User: The target is the ribosomal processing cysteine protease Prp from Clostridia.

Target sequence: MITVNIVRDKSGFIWQYIVDGHAGYDEAGKDIICAAVTAVAYTGINALMELAGIKSYGLENGYMICSVPTDISPELKEKVSIILETVAVGFKQLELSYGDYVTVLDEEV

Starting antibody Fv, with heavy (HC) and light (LC) chains each numbered sequentially: VH: QITLKESGPTLVKPTQTLTLTCTFSGFSEDDEYALDSWIRQPPGKALEWLASIIGDVPAFYNPSLKSRLTVTKDTSKNQVVLTMTNMDPVDTATYYCARRHNGALGYWGQGTLVTVSS VL: DIQMTQSPSSLSTSVGDRVTITCRASQDYNDRLAWYQQKPGKAPKLLIYDATNLQSGVASRFSGSGSGTDFTFTISSLQPEDVATYFCQQSLGNKFTFGQGTKLEIK

Predicted starting complex, target first:
């Protein structure tokens, strides 16, 4: 089971997403799903770096974490919002297609 | 050699604000993305998770205590700071900092007992 | 949020006996379940991560099993040094939830 946590502030702005877990590479369907989730996750990370100038990710044994600094300008925040909402759409599409293997939790903090 | 150490006052009066610092040493590479937590344990009781933080961004808090907690992380100083307002005798506990490894809290400080009394 | 129900709350048994402790999650999120040993006056020590994986340096008599909502911790043959309190813990995103603990005693 792969779990994706999308973290929003009270205004609905996404400032973090976390990809946790692994699909067993012993199962061909799970390997494809892991690759798809990874592609969506890295799209967000790389888009933040290349389009918004934000370096914002970490890796730890089965965790991939992308976070946006809290002190960015309103103009930059608008660009970041488009990028991260696009990534959220991608994760939610994967959940719709592969709900037995991918769970998306969308939470406010 | 990876170590975590809690520091701060061991005695606090009711209504005062507690500030504890966790200092990390022996971690190589990009500690900016490590997840660190504060956990407490009242004497003879269960562990209670208080907060987690990754990098210099907003922390995640136990909902029952969120209004009283502030956690910040300074990755350049290898420090995580807990502030807890309006202390009460029921908050008497050993306070631990810990770092996630392999999806679990693999590294713990030795803990510091904080007593809240007049 | 996840609630963890750990049982029994205490257990007294003999050296050499098999010990079993259970932990139940309120919902099936993932298998990011850990087991910790805590001796009096000490910080918890991680024994098992991801429900079944033995932490490096931990004796092979300790094991974990289960998935989904039901998890089991086993000591295959109790030793005197295993007297401690044992906790399960679930991780979800940036959050952690501990079980209430099981106090293990000999005799």

Advisor: All the structures and binding effects I describe are computed predictions, not laboratory measurements.

User: Is HC P58L, in CDR-H2, expected to increase affinity for the target?

Advisor: No; a decrease is expected. Neither version settles into a reliable pose, so contacts cannot explain why. The starting design stays.

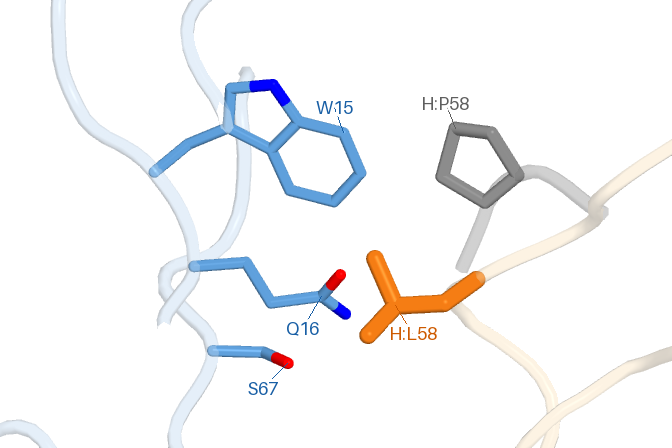
HC P58L near target Trp15, Gln16 and Ser67, with the old binder overlaid on the new pose, the old side chain gray, the new orange and target residues blue. Dashes in these pictures mark polar contacts in a single prediction; the text follows the consensus of the predictions, so the two can differ.

User: Is HC P58S favourable or unfavourable for binding?

Advisor: Unfavourable, by prediction, and the pose remains uncertain. Both small, polar serine and hydrophobic leucine fall short, so proline's backbone constraint may matter.

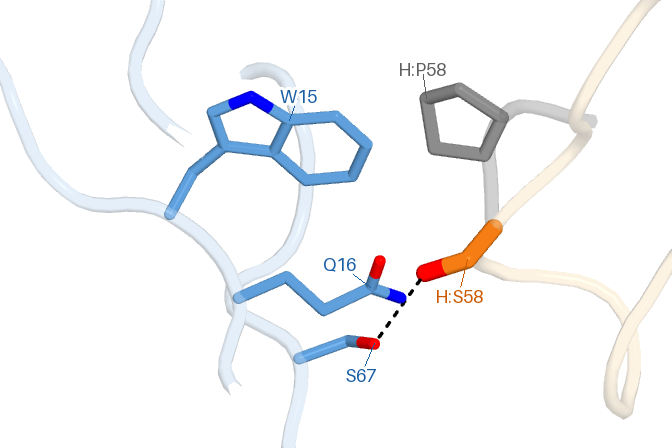
HC P58S near target Trp15, Gln16 and Ser67, overlaid on the new pose.

User: Classify HC F60N, also in CDR-H2: enhancing, neutral or detrimental?

Advisor: Strongly enhancing, as modelled. The complex now has a well-defined pose, in which HC Asn60 hydrogen-bonds to target Gln16. A compact amide probably suits this polar partner better than a bulky ring does. This variant becomes the best design so far.

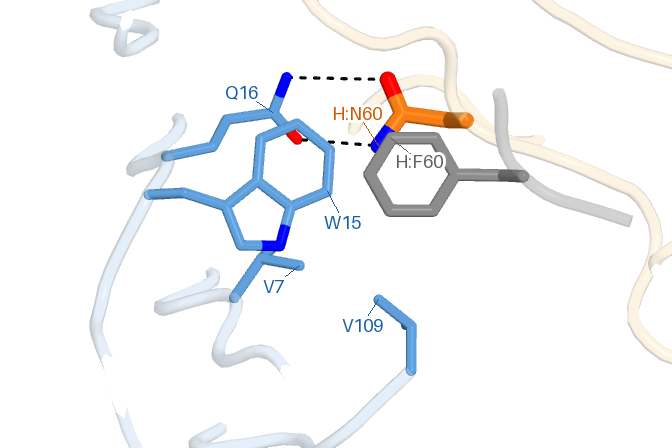
HC F60N with target Val7, Trp15, Gln16 and Val109.

User: Should HC V57P together with LC N94I raise affinity?

Advisor: No; a large decrease is expected. HC Val57 lies against target Ser67, Val68 and Pro69, whereas proline makes no lasting contact. In CDR-L3, LC Asn94 touches target Ile18 and hydrogen-bonds to Tyr63; isoleucine instead meets target Trp15 and bonds through its backbone to Gln16. LC Leu92 also leaves target Thr3 and Leu105. Neither edit can be blamed alone, and neither is kept.

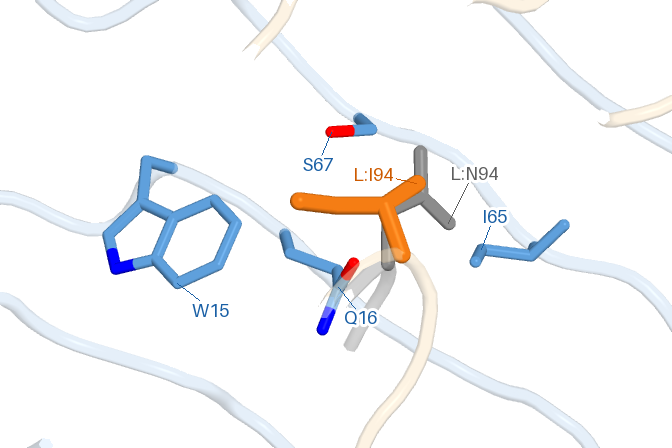
LC N94I near target Trp15 and Gln16, overlaid on the new pose.

User: State whether HC Y33I with HC I54V is favourable or unfavourable.

Advisor: Neither; the prediction looks neutral. HC position 33, in CDR-H1, trades contact with target Tyr57 for Gly58, while HC Val54 still reaches target Ile65. The smaller side chains seem to offer comparable packing, and the pair is not carried forward.

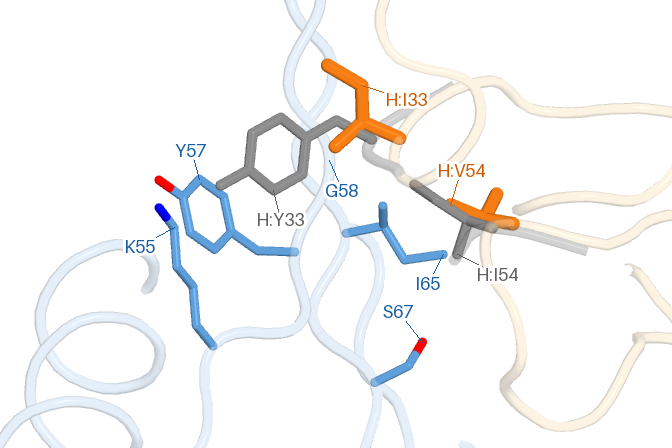
HC Y33I and I54V with target Tyr57, Gly58 and Ile65.

User: How would you classify HC R100L, in CDR-H3?

Advisor: Strongly detrimental to predicted affinity. HC Arg100 forms a salt bridge with target Glu60 and a hydrogen bond to Tyr63. Leucine still touches that tyrosine but can make neither polar interaction, a likely reason for the drop. LC Leu92 and Asn94 lose contacts too. Arginine stays.

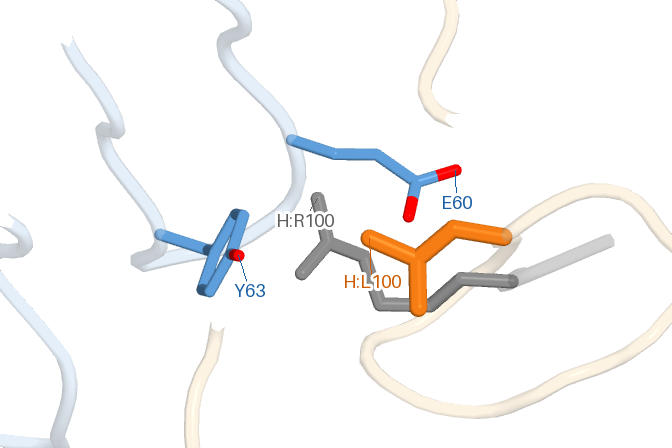
HC R100L with target Glu60 and Tyr63.

User: Is HC D56N expected to increase affinity?

Advisor: No; a decrease is expected, so aspartate stays. Neither residue steadily contacts the target from this CDR-H2 position, and HC Tyr33 actually gains contact with target Lys55. The negative charge may matter, but the contacts do not explain the result.

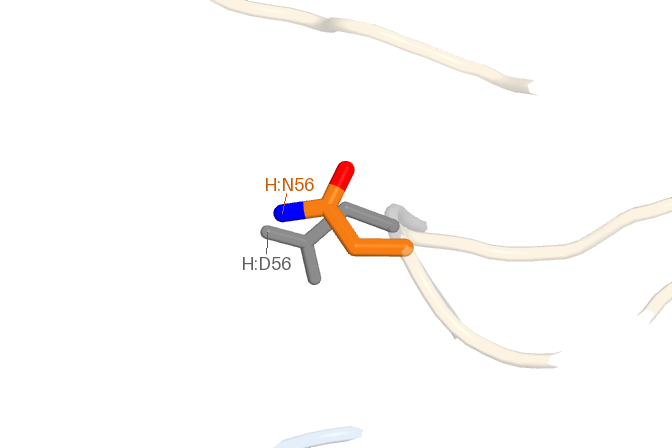
HC D56N, with no target residue close enough to draw.

User: Is HC G103R favourable or unfavourable?

Advisor: Highly unfavourable in the prediction. In CDR-H3, the backbone of HC Gly103 hydrogen-bonds to target Glu60; with arginine, the binder can no longer be placed reliably. The loop may need glycine's flexibility or lack room for a long side chain. Glycine remains.

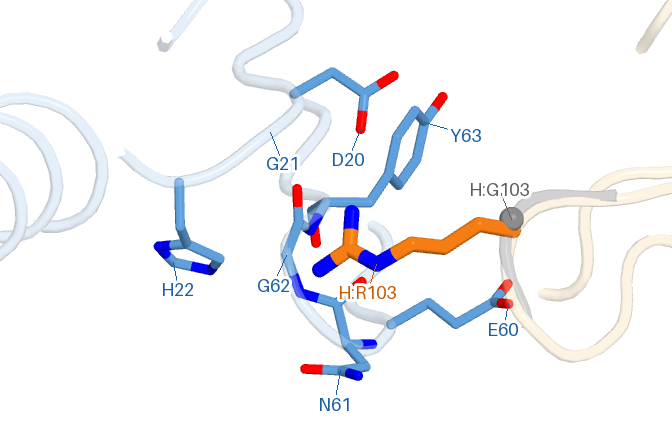
HC G103R overlaid on the earlier pose, near target Asp20, Glu60 and Tyr63.

User: Classify LC N94M combined with LC K95N.

Advisor: Strongly detrimental, as computed. Beforehand, LC Asn94 engages target Ile18 and Tyr63, and LC Lys95 pairs with target Glu107. Afterwards there is no dependable pose, and the two CDR-L3 edits cannot be separated. Both are dropped.

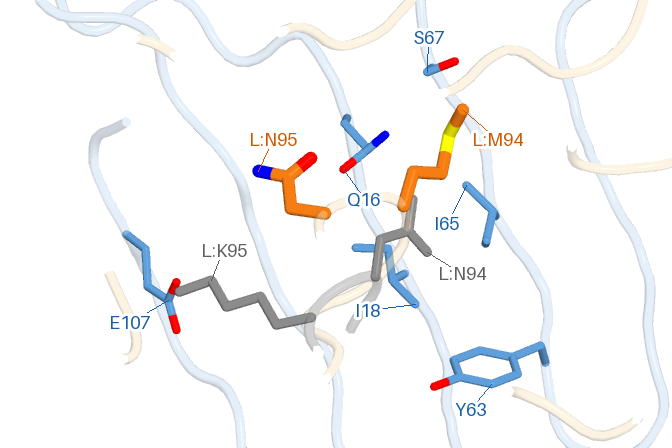
LC N94M and K95N with target Ile18, Tyr63 and Glu107.

User: Should HC N60H increase affinity?

Advisor: No; a large decrease is expected. Histidine keeps the hydrogen bond to target Gln16 and adds contact with Val7, but HC Val57 loses target Pro69 and LC Asn94 loses target Ile18. The ring appears to shift the surrounding interface, so hydrogen bonding alone seems insufficient here. Asparagine stays.

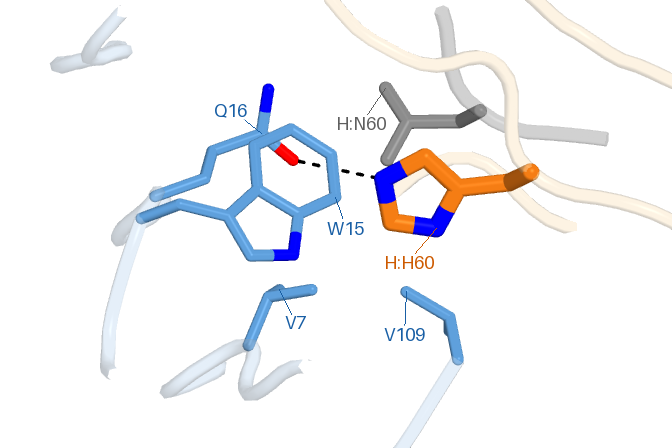
HC N60H with target Val7 and Gln16.

User: State whether HC I54W is favourable or unfavourable.

Advisor: Favourable, by prediction. Isoleucine reaches only target Ile65, while tryptophan spreads from CDR-H2 across Ser56, Tyr57, Gly58, Ile65 and Ser67. The LC Gly93 backbone also gains a hydrogen bond to target Asn5. These gains apparently outweigh the loss of HC Tyr33's packing and of the backbone bonds from HC Asn102 and Gly103 to target Glu60. This is now the best design so far.

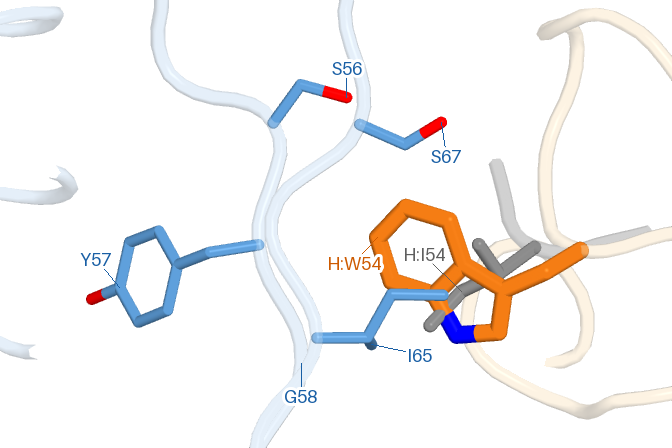
HC I54W with target Ser56, Tyr57, Gly58, Ile65 and Ser67.

User: Is LC K95R enhancing, neutral or detrimental?

Advisor: Detrimental, with a large predicted loss. Arginine preserves the charge but not lysine's salt bridge to target Glu107. HC Trp54 also moves off target Ser56, Tyr57 and Ser67 and onto Leu59 and Tyr63. That wider rearrangement may be the greater cost. Lysine is retained.

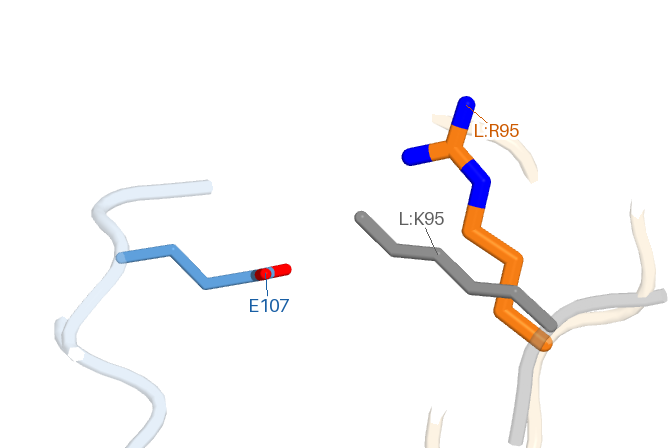
LC K95R with target Glu107.

User: Is HC V57T plus LC D28S expected to increase affinity?

Advisor: Yes, an increase is expected. HC Val57 by now touches only target Ser67. Threonine, similar in shape but bearing a hydroxyl, hydrogen-bonds to that serine and also reaches target Val68 and Pro69. In CDR-L1, LC position 28 only grazes target Met1 either way, while LC Tyr29 swaps a backbone bond to target Thr3 for packing. The contacts suggest a role for threonine, but neither edit is tested alone. Both enter the best design so far.

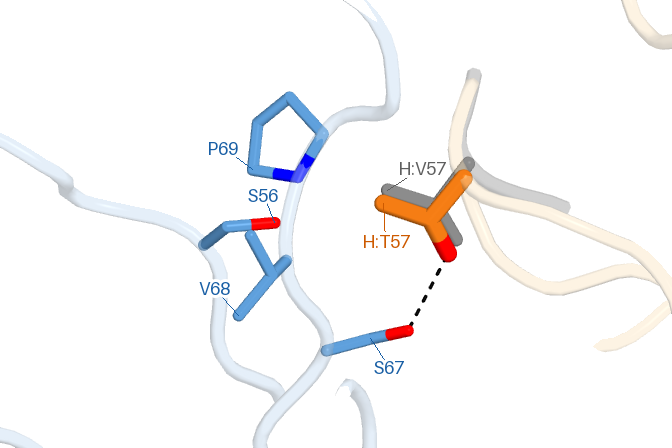
HC V57T with target Ser67, Val68 and Pro69.

User: Is HC W54V favourable or unfavourable?

Advisor: Unfavourable, as modelled. Tryptophan's broad footprint shrinks to target Ile65, and HC Thr57 loses target Pro69. The HC Asn102 and Gly103 backbone bonds to target Glu60 return without making up the difference, which supports the value of the large ring. Tryptophan stays.

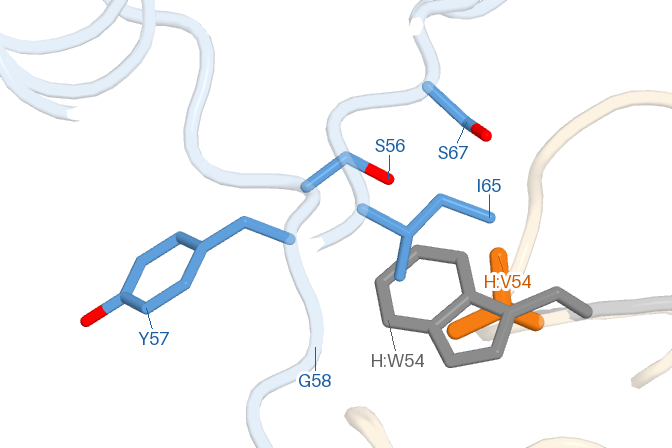
HC W54V with target Ser56, Tyr57, Gly58, Ile65 and Ser67.

User: Classify the effect of HC N60F.

Advisor: Strongly detrimental in the prediction. Phenylalanine lies against target Val7, Trp15, Gln16 and Val109, but cannot make asparagine's hydrogen bond to Gln16. HC Thr57 comes away from target Ser67, and HC Trp54 from target Ser56. As with histidine, a ring seems to gain local packing at its neighbours' expense. Asparagine is kept.

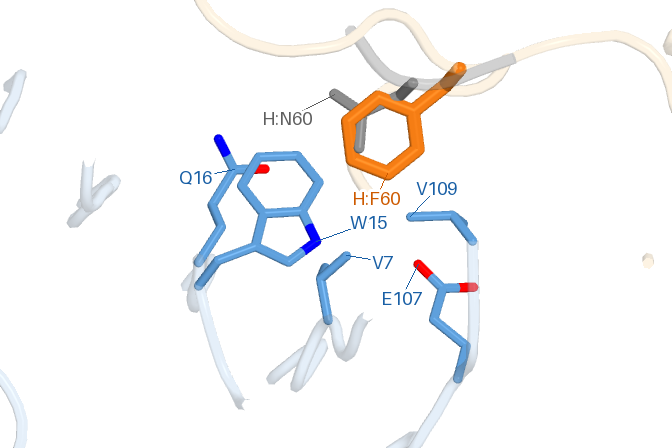
HC N60F with target Val7, Trp15, Gln16 and Val109.

User: Should LC K95S raise affinity?

Advisor: No; essentially no change is expected. Serine gives up the salt bridge to target Glu107 and finds no stable replacement. The bridge therefore looks dispensable, and its loss alone is unlikely to explain arginine's result. The best design so far keeps lysine.

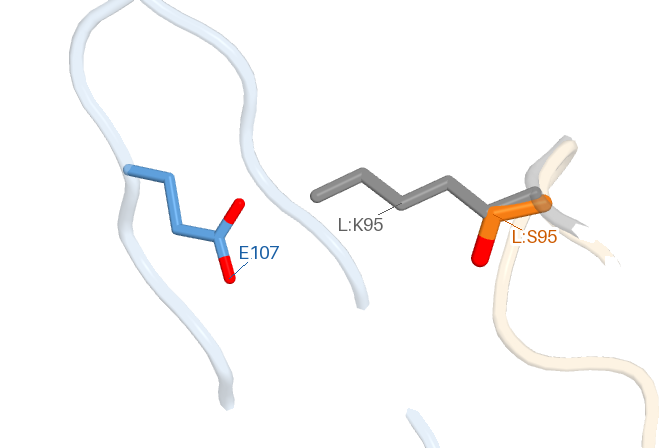
LC K95S with target Glu107.

User: State whether LC S28W is favourable or unfavourable.

Advisor: Neither; it is predicted to be neutral. Tryptophan rests on target Met1, which serine hardly reaches, but LC Asn30 loses its hydrogen bond to target Thr3. The changes may cancel, or packing against a chain end may be worth little. Serine remains.

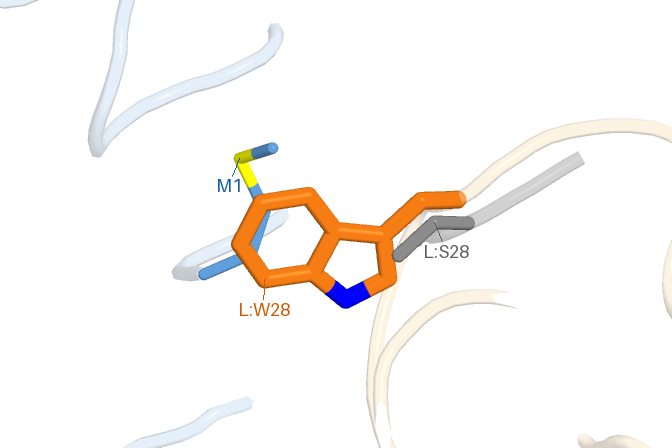
LC S28W with target Met1.

User: Is HC P58I enhancing, neutral or detrimental?

Advisor: Detrimental, by a large computed margin. HC Pro58 sits against target Trp15 and Thr70. Isoleucine instead contacts target Ser56, Tyr57, Ile65 and Ser67, the patch HC Trp54 normally covers, and that tryptophan shifts toward target Leu59 and Tyr63. Proline plausibly holds CDR-H2 in shape, which would also fit the leucine and serine results. It stays.

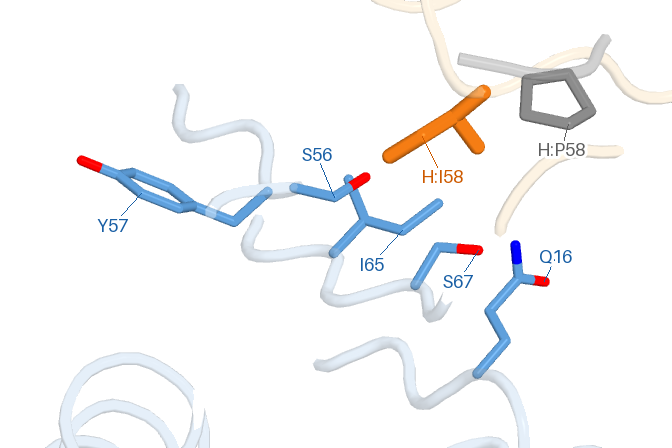
HC P58I near target Ser56, Tyr57, Ile65 and Ser67, overlaid on the new pose.

User: Which design is best overall?

Advisor: The one carrying HC I54W, V57T and F60N with LC D28S. Its interface is confidently modelled, and its predicted binding is far better than the starting design's.

Its sequence: VH: QITLKESGPTLVKPTQTLTLTCTFSGFSEDDEYALDSWIRQPPGKALEWLASIWGDTPANYNPSLKSRLTVTKDTSKNQVVLTMTNMDPVDTATYYCARRHNGALGYWGQGTLVTVSS VL: DIQMTQSPSSLSTSVGDRVTITCRASQSYNDRLAWYQQKPGKAPKLLIYDATNLQSGVASRFSGSGSGTDFTFTISSLQPEDVATYFCQQSLGNKFTFGQGTKLEIK

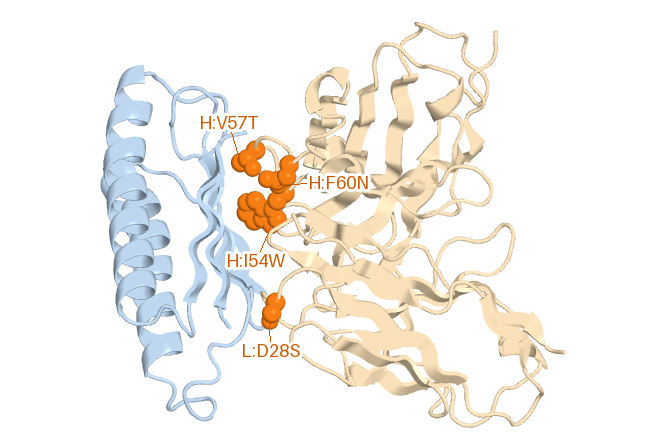
The final complex, with the target pale blue, the binder pale orange and side chains that differ from the start as orange spheres.

User: What does this target want from a binder?

Advisor: The predictions favour a closely fitted CDR-H2. That means a broad aromatic at HC 54 over target Ser56 to Gly58 and Ile65, proline at HC 58 against target Trp15 and Thr70, and a small amide at HC 60 bonding to target Gln16. Threonine at HC 57 appears to suit target Ser67, though its gain comes in a paired edit.

In CDR-H3, they favour arginine at HC 100, for target Glu60 and Tyr63, and glycine at HC 103. On the light chain, Tyr29 and Leu92 cover target Thr3 and Leu105, LC Arg32 pairs with target Asp20, and LC Asn94 bonds to target Tyr63, although no variant isolates these residues. LC 28 accepts a small or large side chain, and LC 95 tolerates serine.

The predictions argue against rings at HC 60, replacing HC Pro58, shrinking HC Trp54, neutralising HC Asp56 or Arg100, and placing arginine at HC 103 or LC 95. Hydrophobic replacements for LC Asn94 are suspect too, though seen only in pairs. Extra packing seems to help only when the rest of CDR-H2 stays seated on the target.